The target is a DUF413 domain-containing protein from Alteromonadales.

Target sequence: MELLHGFVKTSNFYDDINFPNGFNRSGHFTIQESELLTQVGRRLFVLEQGIDVPNNQVEQNFLQTCNHEKDSETKVERLWQKYKKLTQKRAIHTLSATAKSTNQDNYSETEDSY

Starting antibody Fv, with heavy (HC) and light (LC) chains each numbered sequentially: VH: QVQLQQSDAELVKPGASVKISCKASGYISLHKDRHWAKQKPEQGLEWIGYIDLNTDSTKYNEKFKGKATLTADKSSSTAYMQLNSLTSEDSAVYFCKRNFSKHWGQGTTLTVSS VL: DIQMTQSPASLSVSVGETVTITCRASENIGNDLAWYQQKQGKSPQLLVYARSFRIDGVPSRFSGSGSGTQYSLKINSLQSEDFGSYYCQHDSKESLTFGGGTRLEIK

Co-folded model of the target and the binder:
């Protein structure tokens, strides 16, 4: 099993509904965040939803953050929470997340989420 | 792998109550959401409600308020659904599941017969 | 409350045909849609999650698509094992809504 950032490697993650121009050009993610989310986002989704089992301790730790049993500690864990915050609520949260992301720096988002 | 194990089929009389259990084992127990669905023979799926095993927070489909009561035991990763004032309309297979998870309980058949 | 209207309710087709099953949501649901297959007497099996991502092992002849309020599951070159019932499901985290289902039968 090949790993990427401690997660089982998958095909690329995309979300053309919420980010029609991709993550990087959305104004919400840095280049580094966009690459990371693209590389691991499908695996993160599958683990969070319980579609597949964790393969190692990194993936188990990620699940604990999804269940709020542990604070987000890694860049991946914080990035996934940022992604969920931006996409999770269609009526109110989508509008707020779009406006917030347009006006925010990545440094503020990192500290704000944890 | 992991399972959601439901209690055995029930044959009951009108007016009775029944309590169906759903126990998680393996890594699935890290996920705290439990949903219940009803399926009458050769009919579609109806969502009944949800419970969070960590907080005991619940939400019900309006159609099932007063009919179903959801409870949980976090220490055993077990969710319960009590159905009250049973009628023949309650005869169905009842499933427990997680969100988008491929892990459904095996179903509990309830037969309400006079 | 979000309602899911699934069509058709039933479909009689031959092996090798292409079918499309649709779900219409009462409001925009973005990526929050899954498709399940259910064989008689069994629990539903997840085919597609997050609108378009196939579960590992699901044949490539299955594809999910859509956006806004209209979503589709397409089955190309139908095989004998594909007959059964299909359901879409919306999940808003706090509630689930199922489509009414589509029974896919051999002509």

All structures and binding effects described here are computed, and however plausible, none has been measured.

## Design 1: LC G30F

LC G30, in CDR-L1, only grazes target I17. With phenylalanine in its place, the antibody is much less likely to bind, by the model, and no reliable complex emerges. The loop may depend on glycine's backbone freedom, or may have trouble housing a side chain here. The starting design remains the reference.

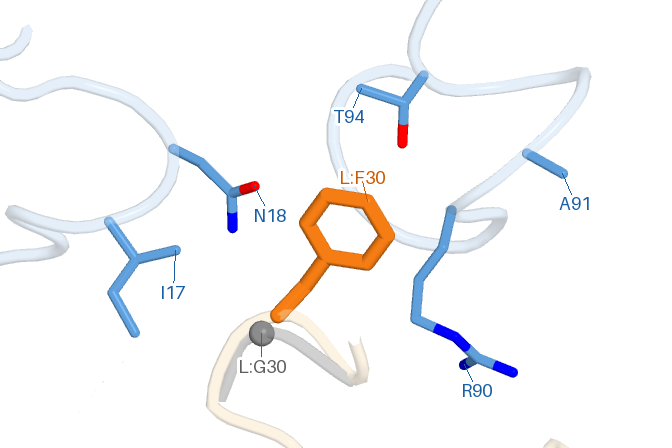
LC G30F laid onto the earlier pose near target I17, N18, R90, A91 and T94, with the old residue gray, the new one orange and the target blue. Dashes in these pictures mark polar contacts in a single prediction; only those that persist from model to model count as bonds in the text.

## Design 2: LC G30W

Tryptophan now replaces the same glycine at the edge of target I17. Predicted affinity decreases, and the reference is unchanged.

The indole rests against I17, but the antibody shifts. HC I28 and L30 reach target V53 and Q60, respectively, and HC R98 moves its hydrogen bond from the backbone of target Q49 to that of G50. Hydrogen bonds from HC H31 to target E48 and from LC N31 to target D15 disappear, perhaps outweighing the added packing. Since tryptophan does less harm than phenylalanine, bulk alone cannot explain this position.

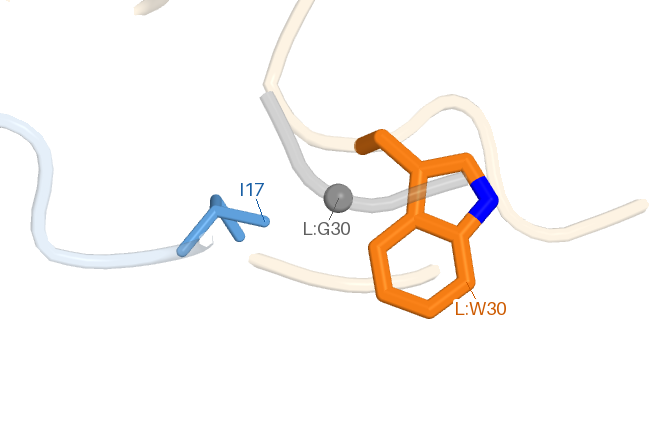
LC G30W beside target I17.

## Design 3: LC N31F/Y49W

LC N31 hydrogen-bonds to target D15 and touches I17, while the framework residue LC Y49 lies against target F45, V46 and I51. The predicted effect of replacing both is strongly negative, so neither substitution is kept.

The model finds no convincing binding mode. Phenylalanine cannot supply the hydrogen bond, and tryptophan may fit the hydrophobic patch poorly, but their effects cannot be separated.

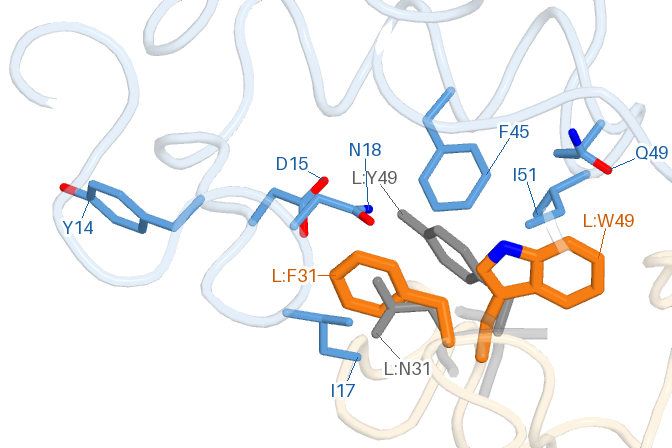
LC N31F/Y49W with target Y14, D15, I17, N18, F45, Q49 and I51.

## Design 4: LC Y49R

Here LC Y49 alone changes, exchanging the ring that covers target F45, V46 and I51 for arginine. The modelled interface deteriorates sharply, and the substitution is dropped. No dependable pose remains, probably because a flexible, charged side chain is a poor partner for these nonpolar residues.

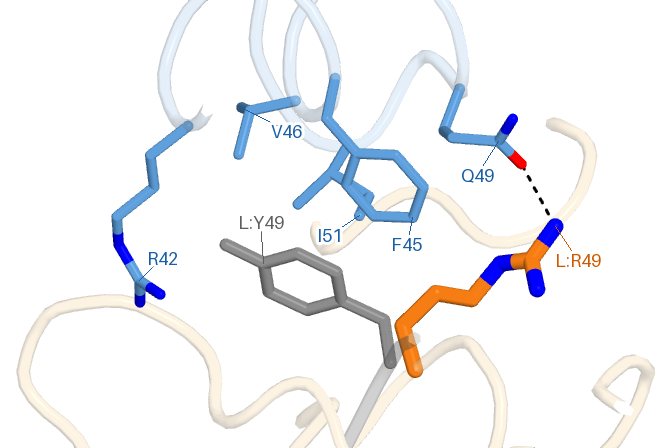
LC Y49R among target R42, F45, V46, Q49 and I51.

## Design 5: LC I29Y

LC I29, in CDR-L1, has no consistent contact with the target. Tyrosine here greatly decreases predicted affinity, leaving the starting design as the reference.

The complex can no longer be placed with confidence, which the contacts do not explain. This position often points inward to anchor CDR-L1, so a larger ring might distort the loop.

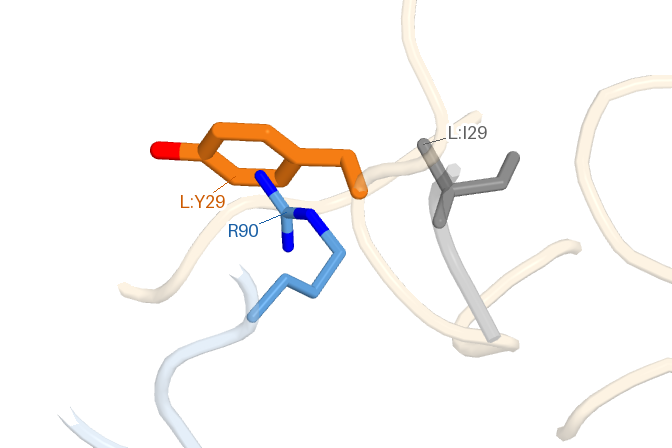
LC I29Y laid onto the earlier pose, near target R90.

## Design 6: HC H31K

HC H31, in CDR-H1, hydrogen-bonds to the backbone of target E48 and leans on E48, G50 and L63. With lysine, the modelled interface improves, and this design becomes the reference.

HC K31 keeps the hydrogen bond but gives up histidine's packing. As the pose shifts, HC L30 loses its backbone hydrogen bond to target N67, and LC I55 leaves target I51. These losses do not account for a gain, though a positive charge near the acidic E48 may help.

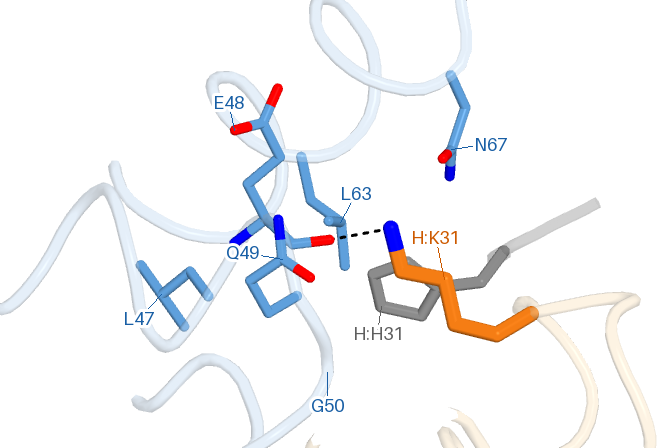
HC H31K with target L47, E48, Q49, G50, L63 and N67.

## Design 7: LC G30R

In the new reference, LC G30 lightly brushes target I17 and K89. Arginine makes binding far less likely, by the model, and is not retained.

No trustworthy pose is found. Repulsion from K89 could contribute, but aromatic residues also fare poorly here, so a preference for glycine is the simpler inference.

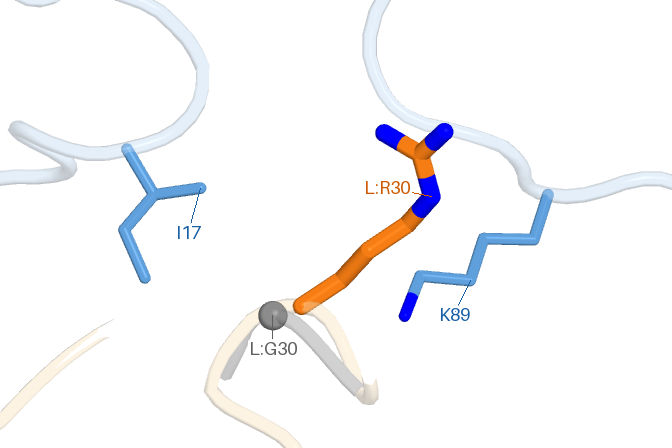
LC G30R laid onto the earlier pose, near target I17 and K89.

## Design 8: HC R98Q/LC F53A

HC R98, in CDR-H3, donates a hydrogen bond to the backbone of target Q49. LC F53, in CDR-L2, nestles against target F13, Y14 and R42. Together, the substitutions cause a large decrease in predicted affinity, and the reference stands.

The model cannot settle on a complex. Glutamine has less reach than arginine, and alanine removes the whole aromatic ring, so either change could be responsible.

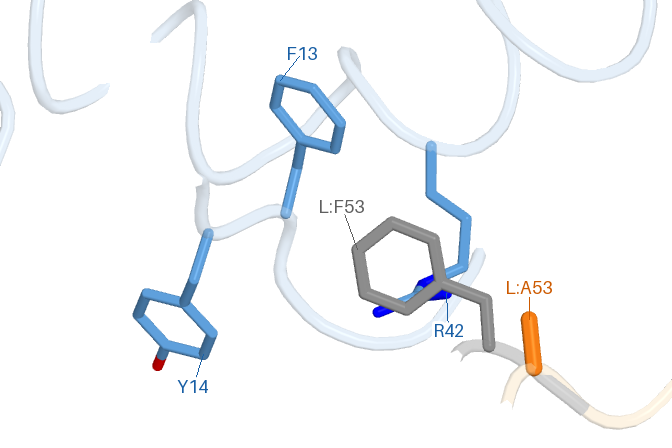
The LC F53A substitution with target F13, Y14 and R42.

## Design 9: LC F53N

Asparagine replaces the LC F53 ring that meets target F13, Y14 and R42, while HC R98 stays. The predicted effect is heavily negative, and phenylalanine is retained.

Changing this position alone is enough to leave the pose uncertain. A small amide presumably cannot match a broad ring against two aromatic residues and an arginine.

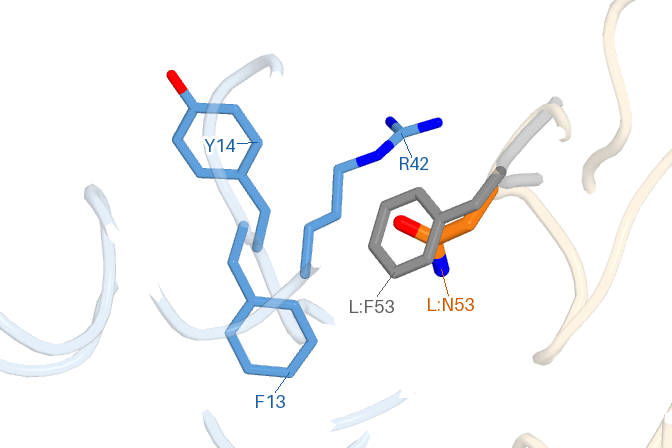
LC F53N facing target F13, Y14 and R42.

## Design 10: LC S52D/R54L

In CDR-L2, LC S52 hydrogen-bonds to target Y14, and LC R54 makes only glancing contact with target R42. With aspartate and leucine, the modelled interface deteriorates, so the pair is set aside.

LC D52 preserves the hydrogen bond and adds packing against Y14, while LC L54 stays marginal. However, the pose moves and LC N31 loses its hydrogen bond to target D15. That loss may explain the decline, though it cannot be assigned to either substitution.

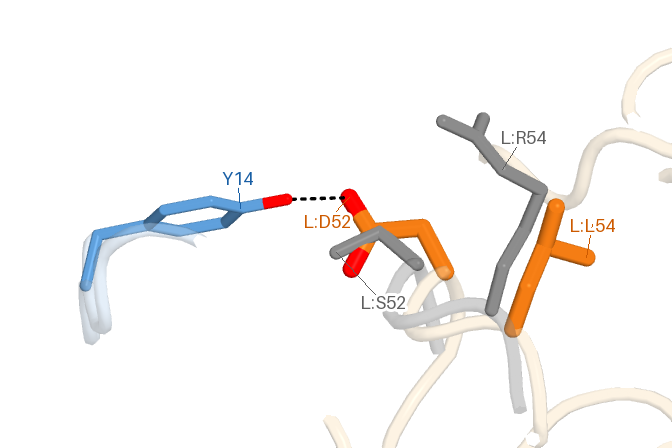
LC S52D/R54L with target Y14.

## Design 11: HC D33E/LC R54V

HC D33, in CDR-H1, makes no lasting target contact, and LC R54 just skims target R42. Predicted affinity increases, and both substitutions enter the reference alongside HC H31K.

Neither new residue engages the target more closely. Instead, a shift brings HC F100 against target F45, while HC R98 loses its hydrogen bond to the Q49 backbone. The benefit may come indirectly from this repositioning, and neither substitution can be credited alone.

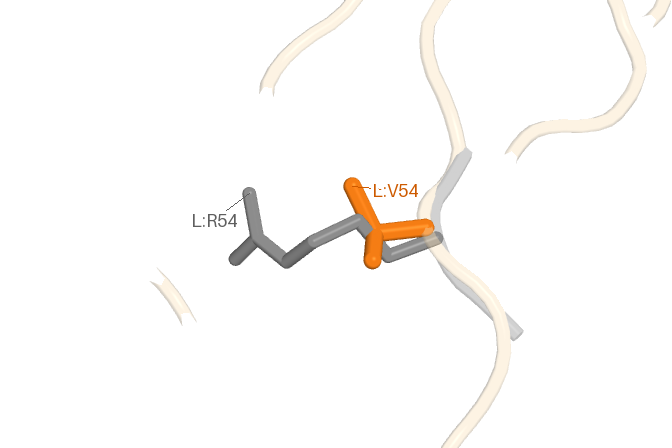
LC R54V, with no target residue close enough to be drawn.

## Design 12: LC R51F

LC R51, in CDR-L2, forms a salt bridge with target D16 and lies along I17. With phenylalanine, the antibody is far less likely to bind, by the model, so arginine stays.

LC F51 finds no steady partner. In the altered pose, LC N31 releases target D15 and I17, and HC F100 leaves target F45. New contacts from HC Y27 to target N55 and N56, and from HC K31 to target G50, do not compensate. The salt bridge probably holds the light chain against this acidic loop.

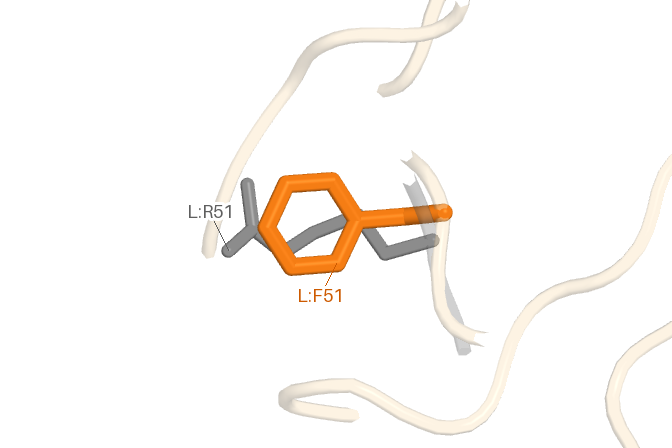
LC R51F with the old binder laid onto the new pose, and no target residue near enough to be drawn.

## Design 13: LC Y49L

Leucine offers a nonpolar alternative to LC Y49 against target F45, V46 and I51. Predicted affinity decreases steeply, and the reference holds.

No credible complex is obtained. Taken with the arginine and tryptophan variants, this suggests that the patch favors tyrosine's particular shape, and that hydrophobicity is not enough.

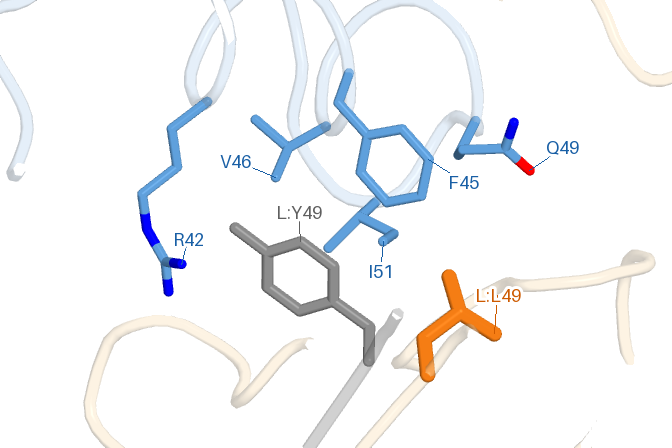
LC Y49L among target R42, F45, V46, Q49 and I51.

## Design 14: HC F100W

HC F100, in CDR-H3, sits against target F45, Q49 and I51. Enlarging it to tryptophan improves the modelled interface greatly, giving a new reference.

HC W100 touches the same residues. Its broader ring probably covers them more fully, burying more nonpolar surface at an established contact.

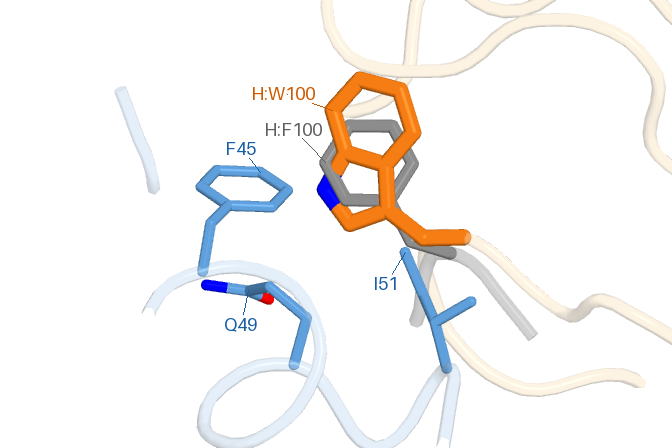
HC F100W against target F45, Q49 and I51.

## Design 15: LC F53T

Threonine takes the place of LC F53 beside target F13, Y14 and R42. The predicted effect is strongly negative, and the substitution is discarded.

As with asparagine and the design containing alanine, no reliable pose results. A short, branched side chain likely leaves the ring's space unfilled.

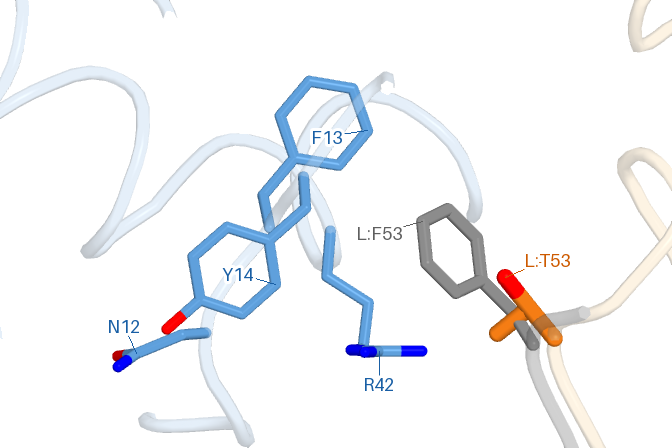
LC F53T with target N12, F13, Y14 and R42.

## The resulting antibody

Design 14 is the best overall, carrying HC H31K/D33E/F100W and LC R54V. Its interface is modelled with confidence, and its predicted affinity is far above that of the start.

Final sequence: VH: QVQLQQSDAELVKPGASVKISCKASGYISLKKERHWAKQKPEQGLEWIGYIDLNTDSTKYNEKFKGKATLTADKSSSTAYMQLNSLTSEDSAVYFCKRNWSKHWGQGTTLTVSS VL: DIQMTQSPASLSVSVGETVTITCRASENIGNDLAWYQQKQGKSPQLLVYARSFVIDGVPSRFSGSGSGTQYSLKINSLQSEDFGSYYCQHDSKESLTFGGGTRLEIK

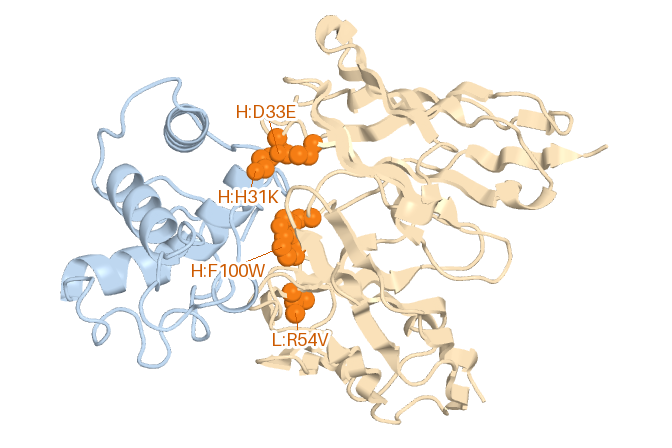
The whole final complex, with the target pale blue, the antibody pale orange and the side chains that differ from the start as orange spheres.

## What this target wants

The predictions favor aromatic cover for target F45, V46 and I51, supplied by tyrosine at LC 49 and tryptophan at HC 100, with support from LC A50 and HC K102. They also favor phenylalanine at LC 53 against target F13, Y14 and R42.

The target's Y14–I17 loop is best served by polar partners: arginine at LC 51 for D16, with LC N31 and S52 hydrogen-bonding to D15 and Y14. Lysine is preferred to histidine at HC 31, where it finally rests against target Q49. Nearby, HC R98 bonds to the target G50 backbone, HC Y27 covers target V53, P54 and L63, and HC L30 also meets L63.

The predictions argue against replacing LC G30 with large residues, enlarging LC I29, exchanging LC Y49 for arginine or leucine, putting small side chains at LC 53, or giving up the LC R51 salt bridge. Extra contacts do not appear to pay when they come with the loss of the hydrogen bond to target D15.